# Shaping a minibinder against a TOBE domain-containing protein

This site on a TOBE domain-containing protein from Flavobacteriaceae poses a mixed chemical problem. Its strands offer nonpolar side chains and backbone groups for hydrogen bonding, with acidic and basic residues close by. A binder must cover the greasy surface while compensating polar groups for the water they lose.

Target sequence: MNRLKGHIREIEVAGNLSRVTVELPTGIRVNAIVIETPETASYLELNRTIHVLFKETEVILAKDPQVSISLNNRISGEITSLKTGSLFCEVALQTSAGAIQALIGKDTLDKWPLKAGETVTAMVKMNEIMLQE

Starting minibinder, 79 residues: MIEEYIEEIEEKLIEVAKNHLGEEIESLVDYEIEEDEEFYTVYVRFKKKDGGYILFKVRSYIDKKGKVIVNSLNFEIIN

Modelled complex:
């Protein structure tokens, strides 16, 4: 489980859904969709300290931070380690917002090699983000 | 336990289906709860009024005040 600390900066309410913008160090912004509103969850208020949680299996890695895809949560960092199993590789990143883990298919690395010291961008869909006090 | 909050989660998801997905719900078919490190994964299957099903997958936890928080929205519409 990835866990990054930030502050709520925007809340856009639509029915019983909210799009929440969290600001991480150093000004990185992440959007989440929650099935809550400020009326249903008291933590949904501006400037509240909040944790952003997402699973390693939901992280997409890109070498080009500007790749033209619809993912809007993008956090760049440096690979610190790779732990390769038979089917999967665990990639550890250090970012300005904290450490991120990603789990990718081992077969991906045969065609798209990674190494420690490279800069990559972690991407996650906003519906896969959890917000927790 | 999260089971005590299933009706509240159901009500929230019926509203999501109607207001954001354009789907009218006939009935709850079943649900399943998986406990994870810091949250529950809740699967909820509804029967749609126009036939078929909608399966929701959400992530939930109980906050410090004993209130259920529902986030991480996923769904599949089956006609």
């Amino acid at each position: 489980m990835n866990r990054l600390k930030g502050h709520i900066r925007e809340i856009e309410v639509a029915g019983n859904l909210s799009r929440v913008t969290v600001e991480l160090p150093t000004g990185i912004r992440v959007n989440a969709i929650v099935i809550e509103t400020p009326e249903t969850a008291s933590y949904l208020e501006l400037n509240r300290t909040i944790h952003v949680l997402f699973k390693e299996t939901e992280v997409i890695l890109a070498k080009d931070p500007q790749v033209s895809i619809s993912l809007n949560n993008r956090i760049s960092g440096e690979i610190t380690s790779l732990k390769t199993g038979s089917l999967f590789c665990e990639v550890a990143l250090q970012t300005s917002a904290g450490a991120i883990q990603a789990l990718i298919g081992k077969d991906t690395l045969d065609k798209w090699p990674l190494k420690a010291g490279e800069t990559v961008t972690a991407m996650v869909k906003m519906n896969e983000i959890m917000l927790q006090e | 336990m999260i089971e005590e909050y299933i009706e509240e989660i159901e009500e929230k998801l019926i509203e999501v289906a109607k207001n954001h997905l354009g789907e009218e719900i006939e009935s709850l078919v079943d649900y399943e709860i998986e406990e994870d490190e810091e949250f529950y994964t809740v699967y909820v299957r509804f029967k749609k009024k126009d036939g078929g099903y909608i399966l929701f997958k959400v992530r939930s936890y109980i906050d410090k005040k004993g209130k259920v928080i529902v986030n991480s929205l996923n769904f599949e519409i089956i006609n």

All structures here are predicted, and all outcomes are computed from their interfaces rather than measured. Each candidate is made from and compared with the reference, the best design so far, and its substitutions carry forward only if it ranks better.

## 1. Positions 20 and 69

Changing histidine 20 to asparagine and isoleucine 69 to tyrosine ranks better than the start, giving a new reference. In the binder's first helix, Asn20 keeps histidine's hydrogen bond to the backbone of target Ala14 and adds one to target Asn16. On the fourth strand, Tyr69 still meets target Tyr43 and also reaches the target's Glu36 and Ala41. Either gain could explain the result.

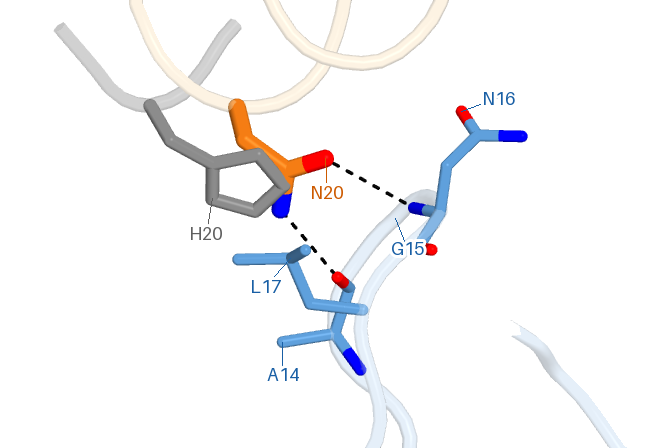
Histidine 20 to asparagine, with the old side chain gray, the new one orange, and target Ala14, Gly15, Asn16 and Leu17 blue. The close-ups each come from a single predicted structure, whose polar contacts are dashed; some don't hold up in repeat predictions, and the text doesn't count them.

## 2. Positions 15 and 39

With glutamate 15 to lysine and phenylalanine 39 to tyrosine, the candidate ranks better, and both carry forward. Helix residue Lys15 rests against target Asn16, where glutamate makes a hydrogen bond. Loop residue Tyr39 preserves the ring's contacts with target Met1 and Met130 and adds a hydrogen bond to target Lys55, plausibly suiting a nonpolar patch with a charged rim.

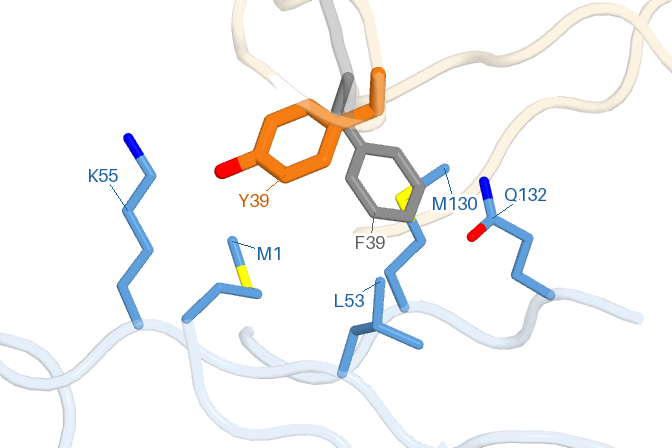
Phenylalanine 39 to tyrosine, near target Met1, Lys55 and Met130.

## 3. Positions 13 and 15

Leucine 13 to phenylalanine, paired with lysine 15 to glycine, ranks far worse. Phe13 makes fuller contact with target Ile35, but Gly15 only grazes target Asn16, and binder Val16 loses that partner. Glycine may destabilize the helix, or the ring may crowd its surroundings.

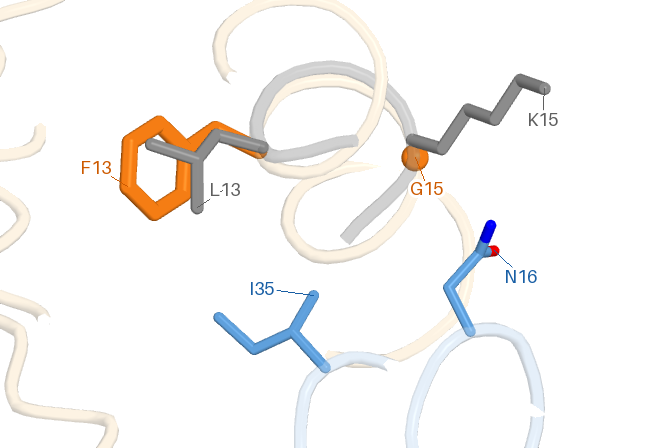
Leucine 13 to phenylalanine and lysine 15 to glycine, with target Asn16 and Ile35.

## 4. Positions 16, 37, 71 and 72

This candidate combines valine 16 to isoleucine, glutamate 37 to tyrosine, asparagine 71 to histidine and serine 72 to alanine, and ranks far worse. In the reference, Val16 touches target Asn16 and Leu17, while fourth-strand Asn71 and Ser72 hydrogen-bond to the target backbone at Leu131 and Ile129. The new complex cannot be modelled reliably, so the cause stays open.

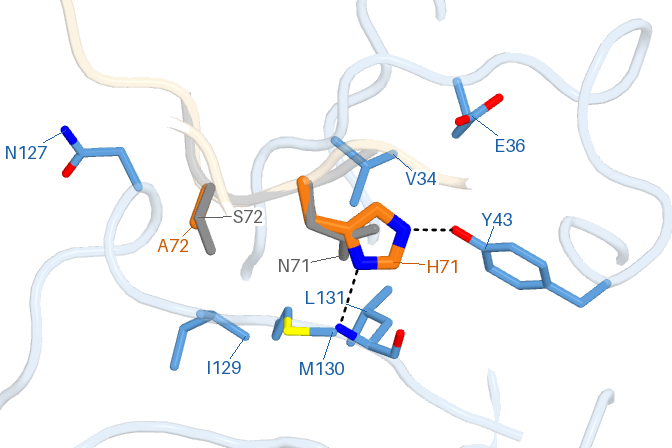
Asparagine 71 to histidine and serine 72 to alanine, with target Val34, Ile129, Met130 and Leu131.

## 5. Positions 13 and 37

Combining leucine 13 to phenylalanine with glutamate 37 to alanine ranks far worse. Loop residue Glu37 has little contact to lose. Phe13 again leans on target Ile35, but binder Val58 leaves it, and binder Asp36 loses its salt bridge to target Lys55. Phe13 is now suspect, though neither candidate isolates it.

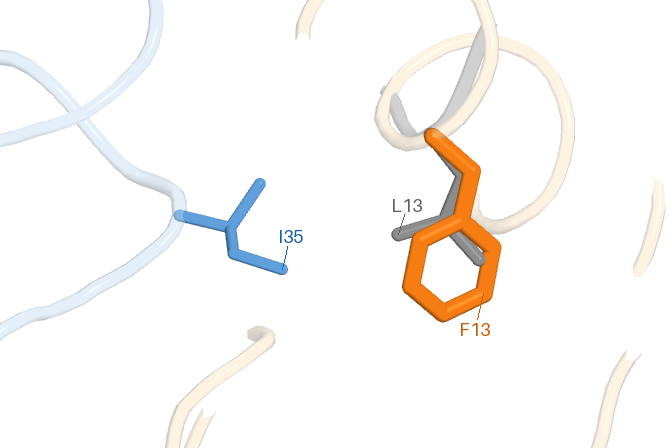
Leucine 13 to phenylalanine, beside target Ile35.

## 6. Positions 61 and 71

Tyrosine 61 to tryptophan and asparagine 71 to isoleucine together rank far worse. In the reference, third-strand Tyr61 lies against target Met130 and Gln132. Tryptophan needs more room, and isoleucine has no side-chain donor for the backbone of target Leu131. Both explanations are tentative, since the prediction finds no dependable placement for this binder.

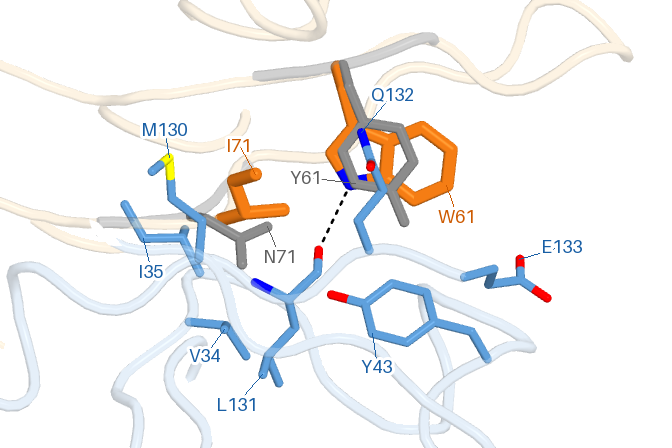
Tyrosine 61 to tryptophan and asparagine 71 to isoleucine, with target Val34, Met130, Leu131 and Gln132.

## 7. Position 71

On its own, asparagine 71 to serine ranks about the same. Serine stays against target Val34 but gives up the contact with target Met130 and the hydrogen bond to target Leu131. A smaller polar residue appears sufficient here.

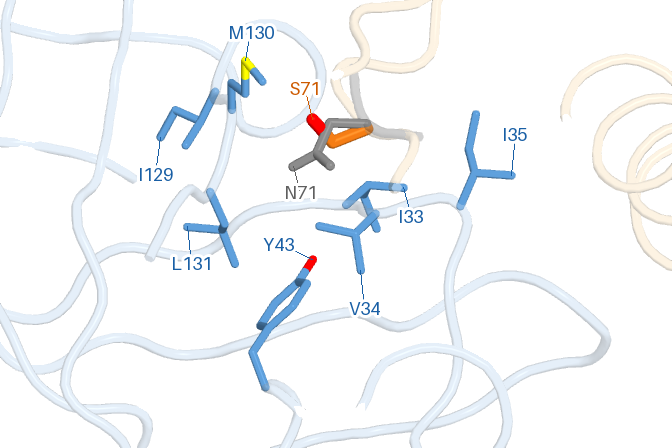
Asparagine 71 to serine, near target Val34, Met130 and Leu131.

## 8. Position 57

Changing lysine 57 to arginine leaves the ranking essentially unchanged. This third-strand lysine has no consistent target partner, whereas arginine forms a salt bridge with target Glu128. Binder Asn74 meanwhile loses its hydrogen bond to target Asn127, which may cancel the gain.

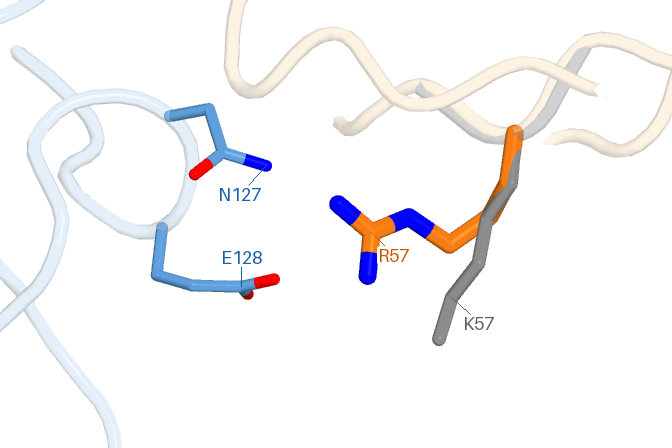
Lysine 57 to arginine, with target Asn127 and Glu128.

## 9. Positions 15, 20, 39 and 74

Lysine 15 to glutamate, asparagine 20 to leucine, tyrosine 39 to phenylalanine and asparagine 74 to serine produce a candidate that ranks far worse. Leu20 and Phe39 retain nonpolar contacts but lose hydrogen bonds to target Ala14, Asn16 and Lys55, and the shorter Ser74 scarcely reaches target Asn127. These polar links probably matter collectively.

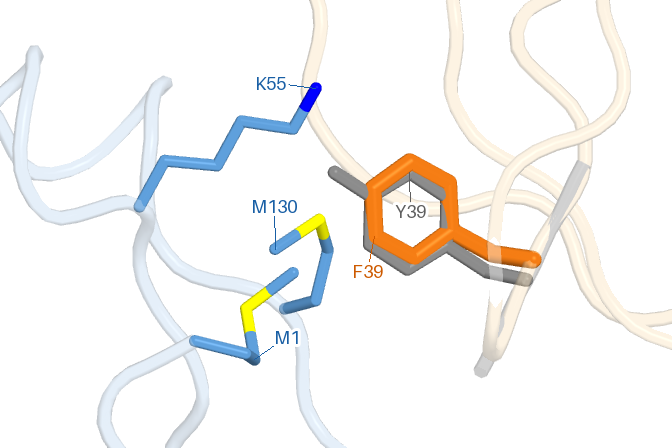
Tyrosine 39 to phenylalanine, with target Met1, Lys55 and Met130.

## 10. Positions 72 and 74

With serine 72 to proline and asparagine 74 to isoleucine, the design ranks far worse. Pro72 touches target Ile33, Val34 and Ile35 but loses the hydrogen bond to target Ile129, and Ile74 lets go of target Asn127. Proline lacks a backbone NH and tends to distort strands, so it may disturb pairing with the target.

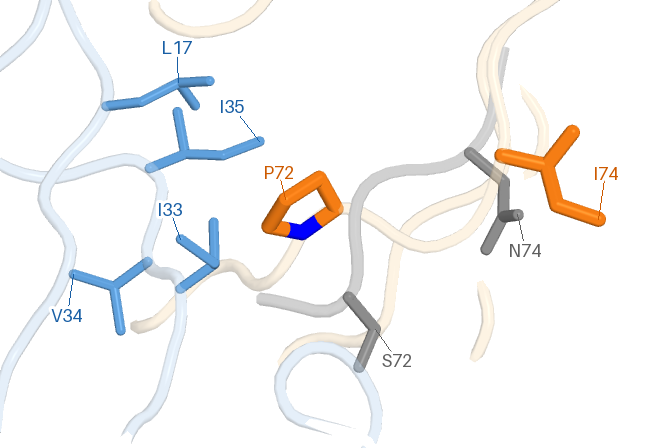
Serine 72 to proline and asparagine 74 to isoleucine, with the old binder overlaid on the new pose near target Leu17, Ile33, Val34 and Ile35.

## 11. Position 63

The single substitution aspartate 63 to asparagine ranks better and enters the reference. On the third strand, Asp63 holds a negative charge near target Glu133. The similarly sized, neutral amide hydrogen-bonds to that glutamate instead, and binder Tyr61 gains hydrogen bonds to it too. Replacing repulsion with a donor is the likely benefit.

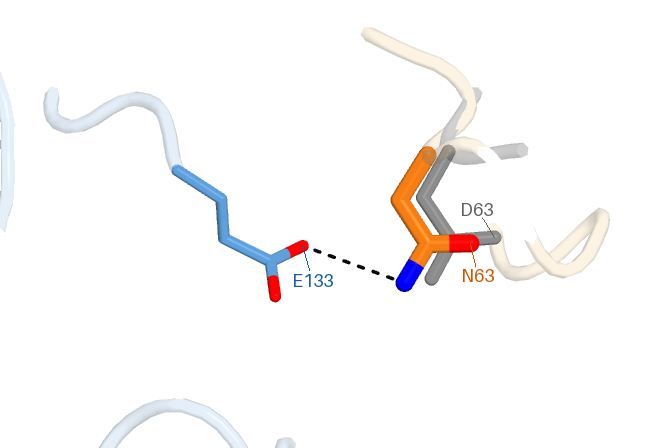
Aspartate 63 to asparagine, beside target Glu133.

## 12. Positions 71 and 72

Asparagine 71 to serine plus serine 72 to glycine ranks roughly level with the reference. Ser71 here keeps the hydrogen bond to target Leu131. Gly72 trades serine's bond to target Ile129 for a backbone pairing with target Ile33, apparently an even exchange.

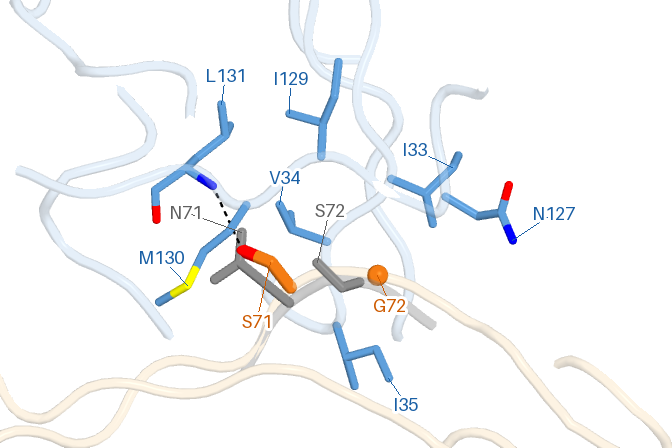
Asparagine 71 to serine and serine 72 to glycine, with target Ile33, Ile129 and Leu131.

## 13. Positions 11, 36, 38 and 71

Together, glutamate 11 to aspartate, aspartate 36 to glutamate, glutamate 38 to glycine and asparagine 71 to serine rank better, and all carry forward. Position 11 has no lasting target contact either way. The binder's loop gives up salt bridges to target Lys55 and Arg3, though Gly38 keeps a backbone hydrogen bond to target Gln132.

Ser71 still bonds to target Leu131, and binder Ser72 now pairs backbone to backbone with target Ile129. The strand may sit more snugly, but Ser71 alone made no difference earlier, and the contacts do not fully explain the gain.

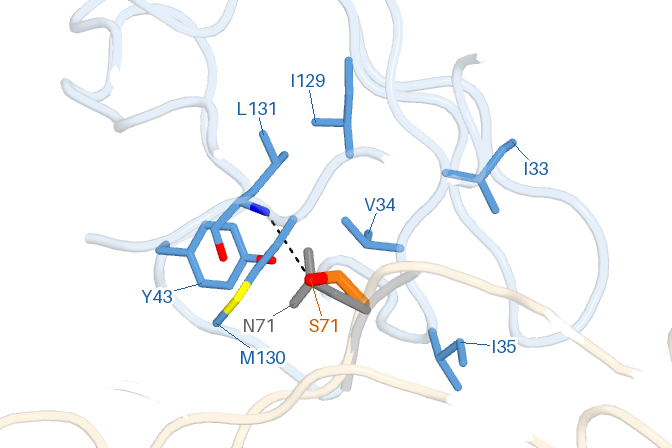
Asparagine 71 to serine, with target Val34, Ile129, Met130 and Leu131.

## 14. Positions 20 and 39

Changing asparagine 20 to tyrosine and tyrosine 39 to serine ranks far worse. Tyr20 adds a hydrogen bond to target Gly15, but binder Val16 and Asn19 lose hold of target Asn16. Ser39 touches target Met130 without reaching Met1. The missing ring, a displaced helix, or both could be responsible.

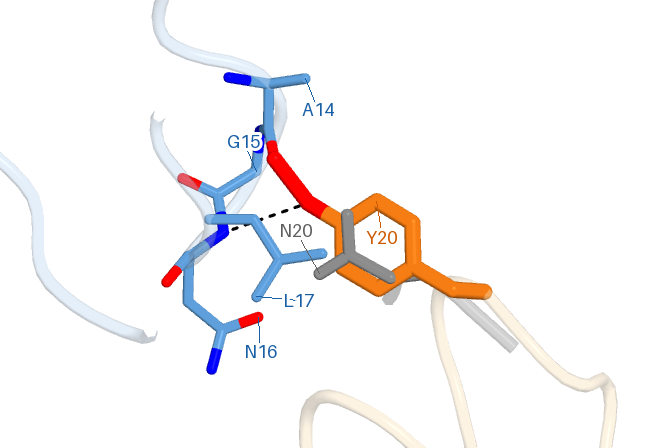
Asparagine 20 to tyrosine, with target Ala14, Gly15, Asn16 and Leu17.

## 15. Positions 60 and 72

Serine 60 to alanine with serine 72 to glycine ranks about the same. On the third strand, either small residue at 60 only brushes target Met130. Gly72 again switches partners from target Ile129 to Ile33, suggesting that either backbone link will serve.

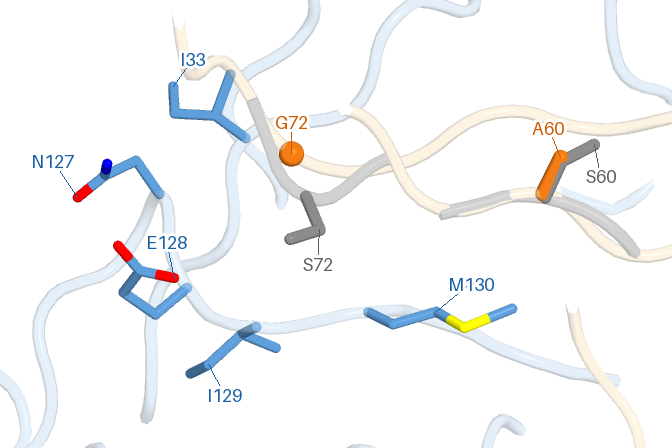
Serine 60 to alanine and serine 72 to glycine, with target Ile33, Ile129 and Met130.

## 16. Position 63

Taking asparagine 63 to phenylalanine ranks far worse. The ring touches target Glu133 but cannot replace the amide's hydrogen bond, and binder Tyr61 also loses a bond to that glutamate. Covering a carboxylate without supplying a donor is probably costly.

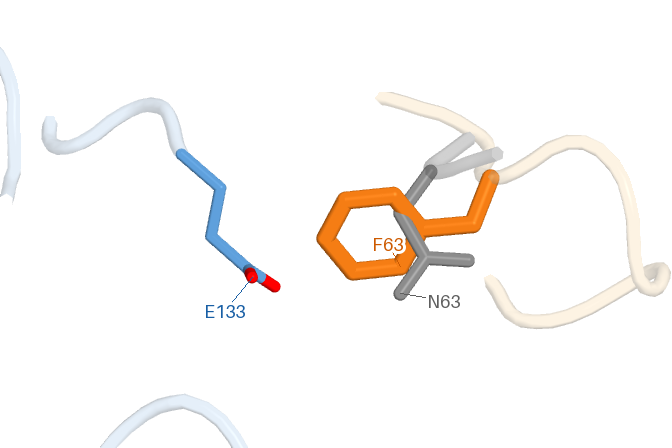
Asparagine 63 to phenylalanine, beside target Glu133.

## 17. Positions 13 and 59

The candidate carrying leucine 13 to methionine and arginine 59 to lysine ranks far worse. Met13 loses leucine's contact with target Ile35. Third-strand Arg59 lies along target Met1, Lys55 and Met130, forms a salt bridge with target Glu58 and bonds to the backbone of target Glu128. Lysine retains only the Met130 contact. Arginine's broad guanidinium group may offer more than charge alone, though the two substitutions are not separated.

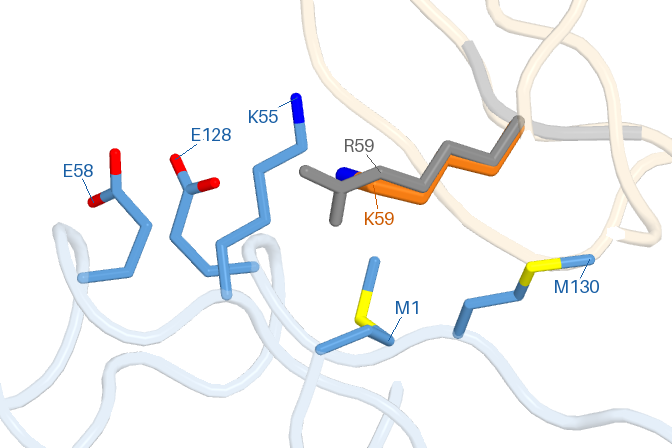
Arginine 59 to lysine, with target Met1, Lys55, Glu58, Glu128 and Met130.

## 18. Position 63

Returning asparagine 63 to aspartate ranks worse. The hydrogen bond to target Glu133 gives way to neighboring negative charges. This mirrors candidate 11 in a different background and supports the case for a neutral donor.

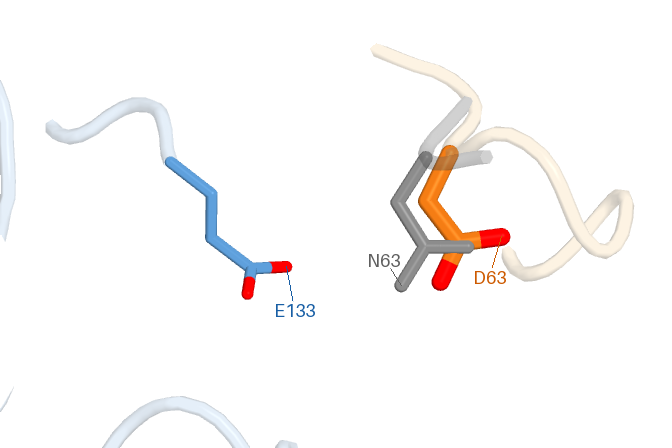
Asparagine 63 to aspartate, beside target Glu133.

## 19. Position 60

Serine 60 to leucine, made alone, ranks far worse. Leucine loses even serine's faint contact with target Met130, while the binder's Lys12, Lys15 and Val16 lose packing against target Glu36 or Asn16. Since alanine is tolerated, added bulk may shift the helix from within the binder.

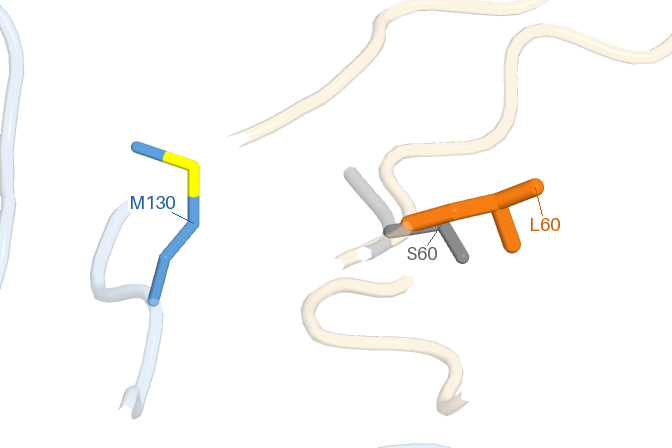
Serine 60 to leucine, near target Met130.

## The resulting design

Candidate 13 is the best overall. It ranks far better than the start, and its interface is predicted with confidence. It carries Asp11, Lys15, Asn20, Glu36, Gly38, Tyr39, Asn63, Tyr69 and Ser71.

Final sequence: MIEEYIEEIEDKLIKVAKNNLGEEIESLVDYEIEEEEGYYTVYVRFKKKDGGYILFKVRSYINKKGKVYVSSLNFEIIN

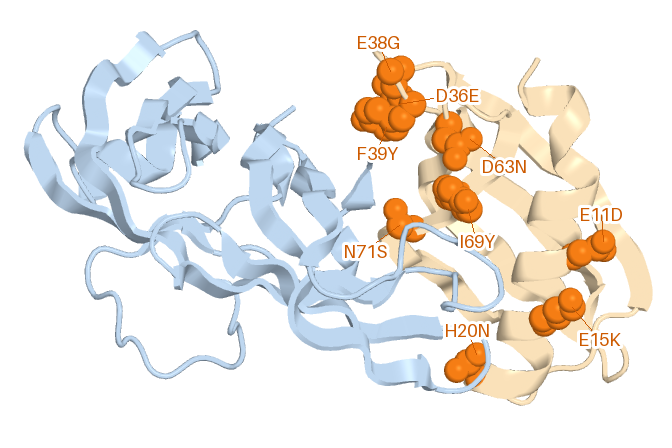
The whole final complex, with the target pale blue, the binder pale orange and side chains that differ from the start as orange spheres.

## What this target wants from a binder

The predictions favor a fourth strand whose Val70, Ser72 and Leu73 pair with the target backbone at Ile35, Ile129 and Asn127. Position 71 suits a small polar residue, and 72 accepts serine or glycine. The clearest single preference is for a neutral donor, asparagine, at 63 facing target Glu133. Position 60 is best kept small.

Combined substitutions give less direct support for Leu13 against target Ile35, Asn20 beside target Ala14 and Asn16, Tyr39 over target Met1 and Met130, Arg59 reaching target Glu58, Tyr61 along target Gln132, Tyr69 by target Tyr43, and Asn74 bonding to target Asn127.

For predicted binding, avoid aspartate or phenylalanine at 63 and leucine at 60. Be cautious with phenylalanine or methionine at 13, glycine at 15, histidine or isoleucine at 71, and proline at 72, each seen only alongside other changes. An added salt bridge or nonpolar contact does not by itself ensure a better ranking, so weigh it against what the rest of the modelled interface loses.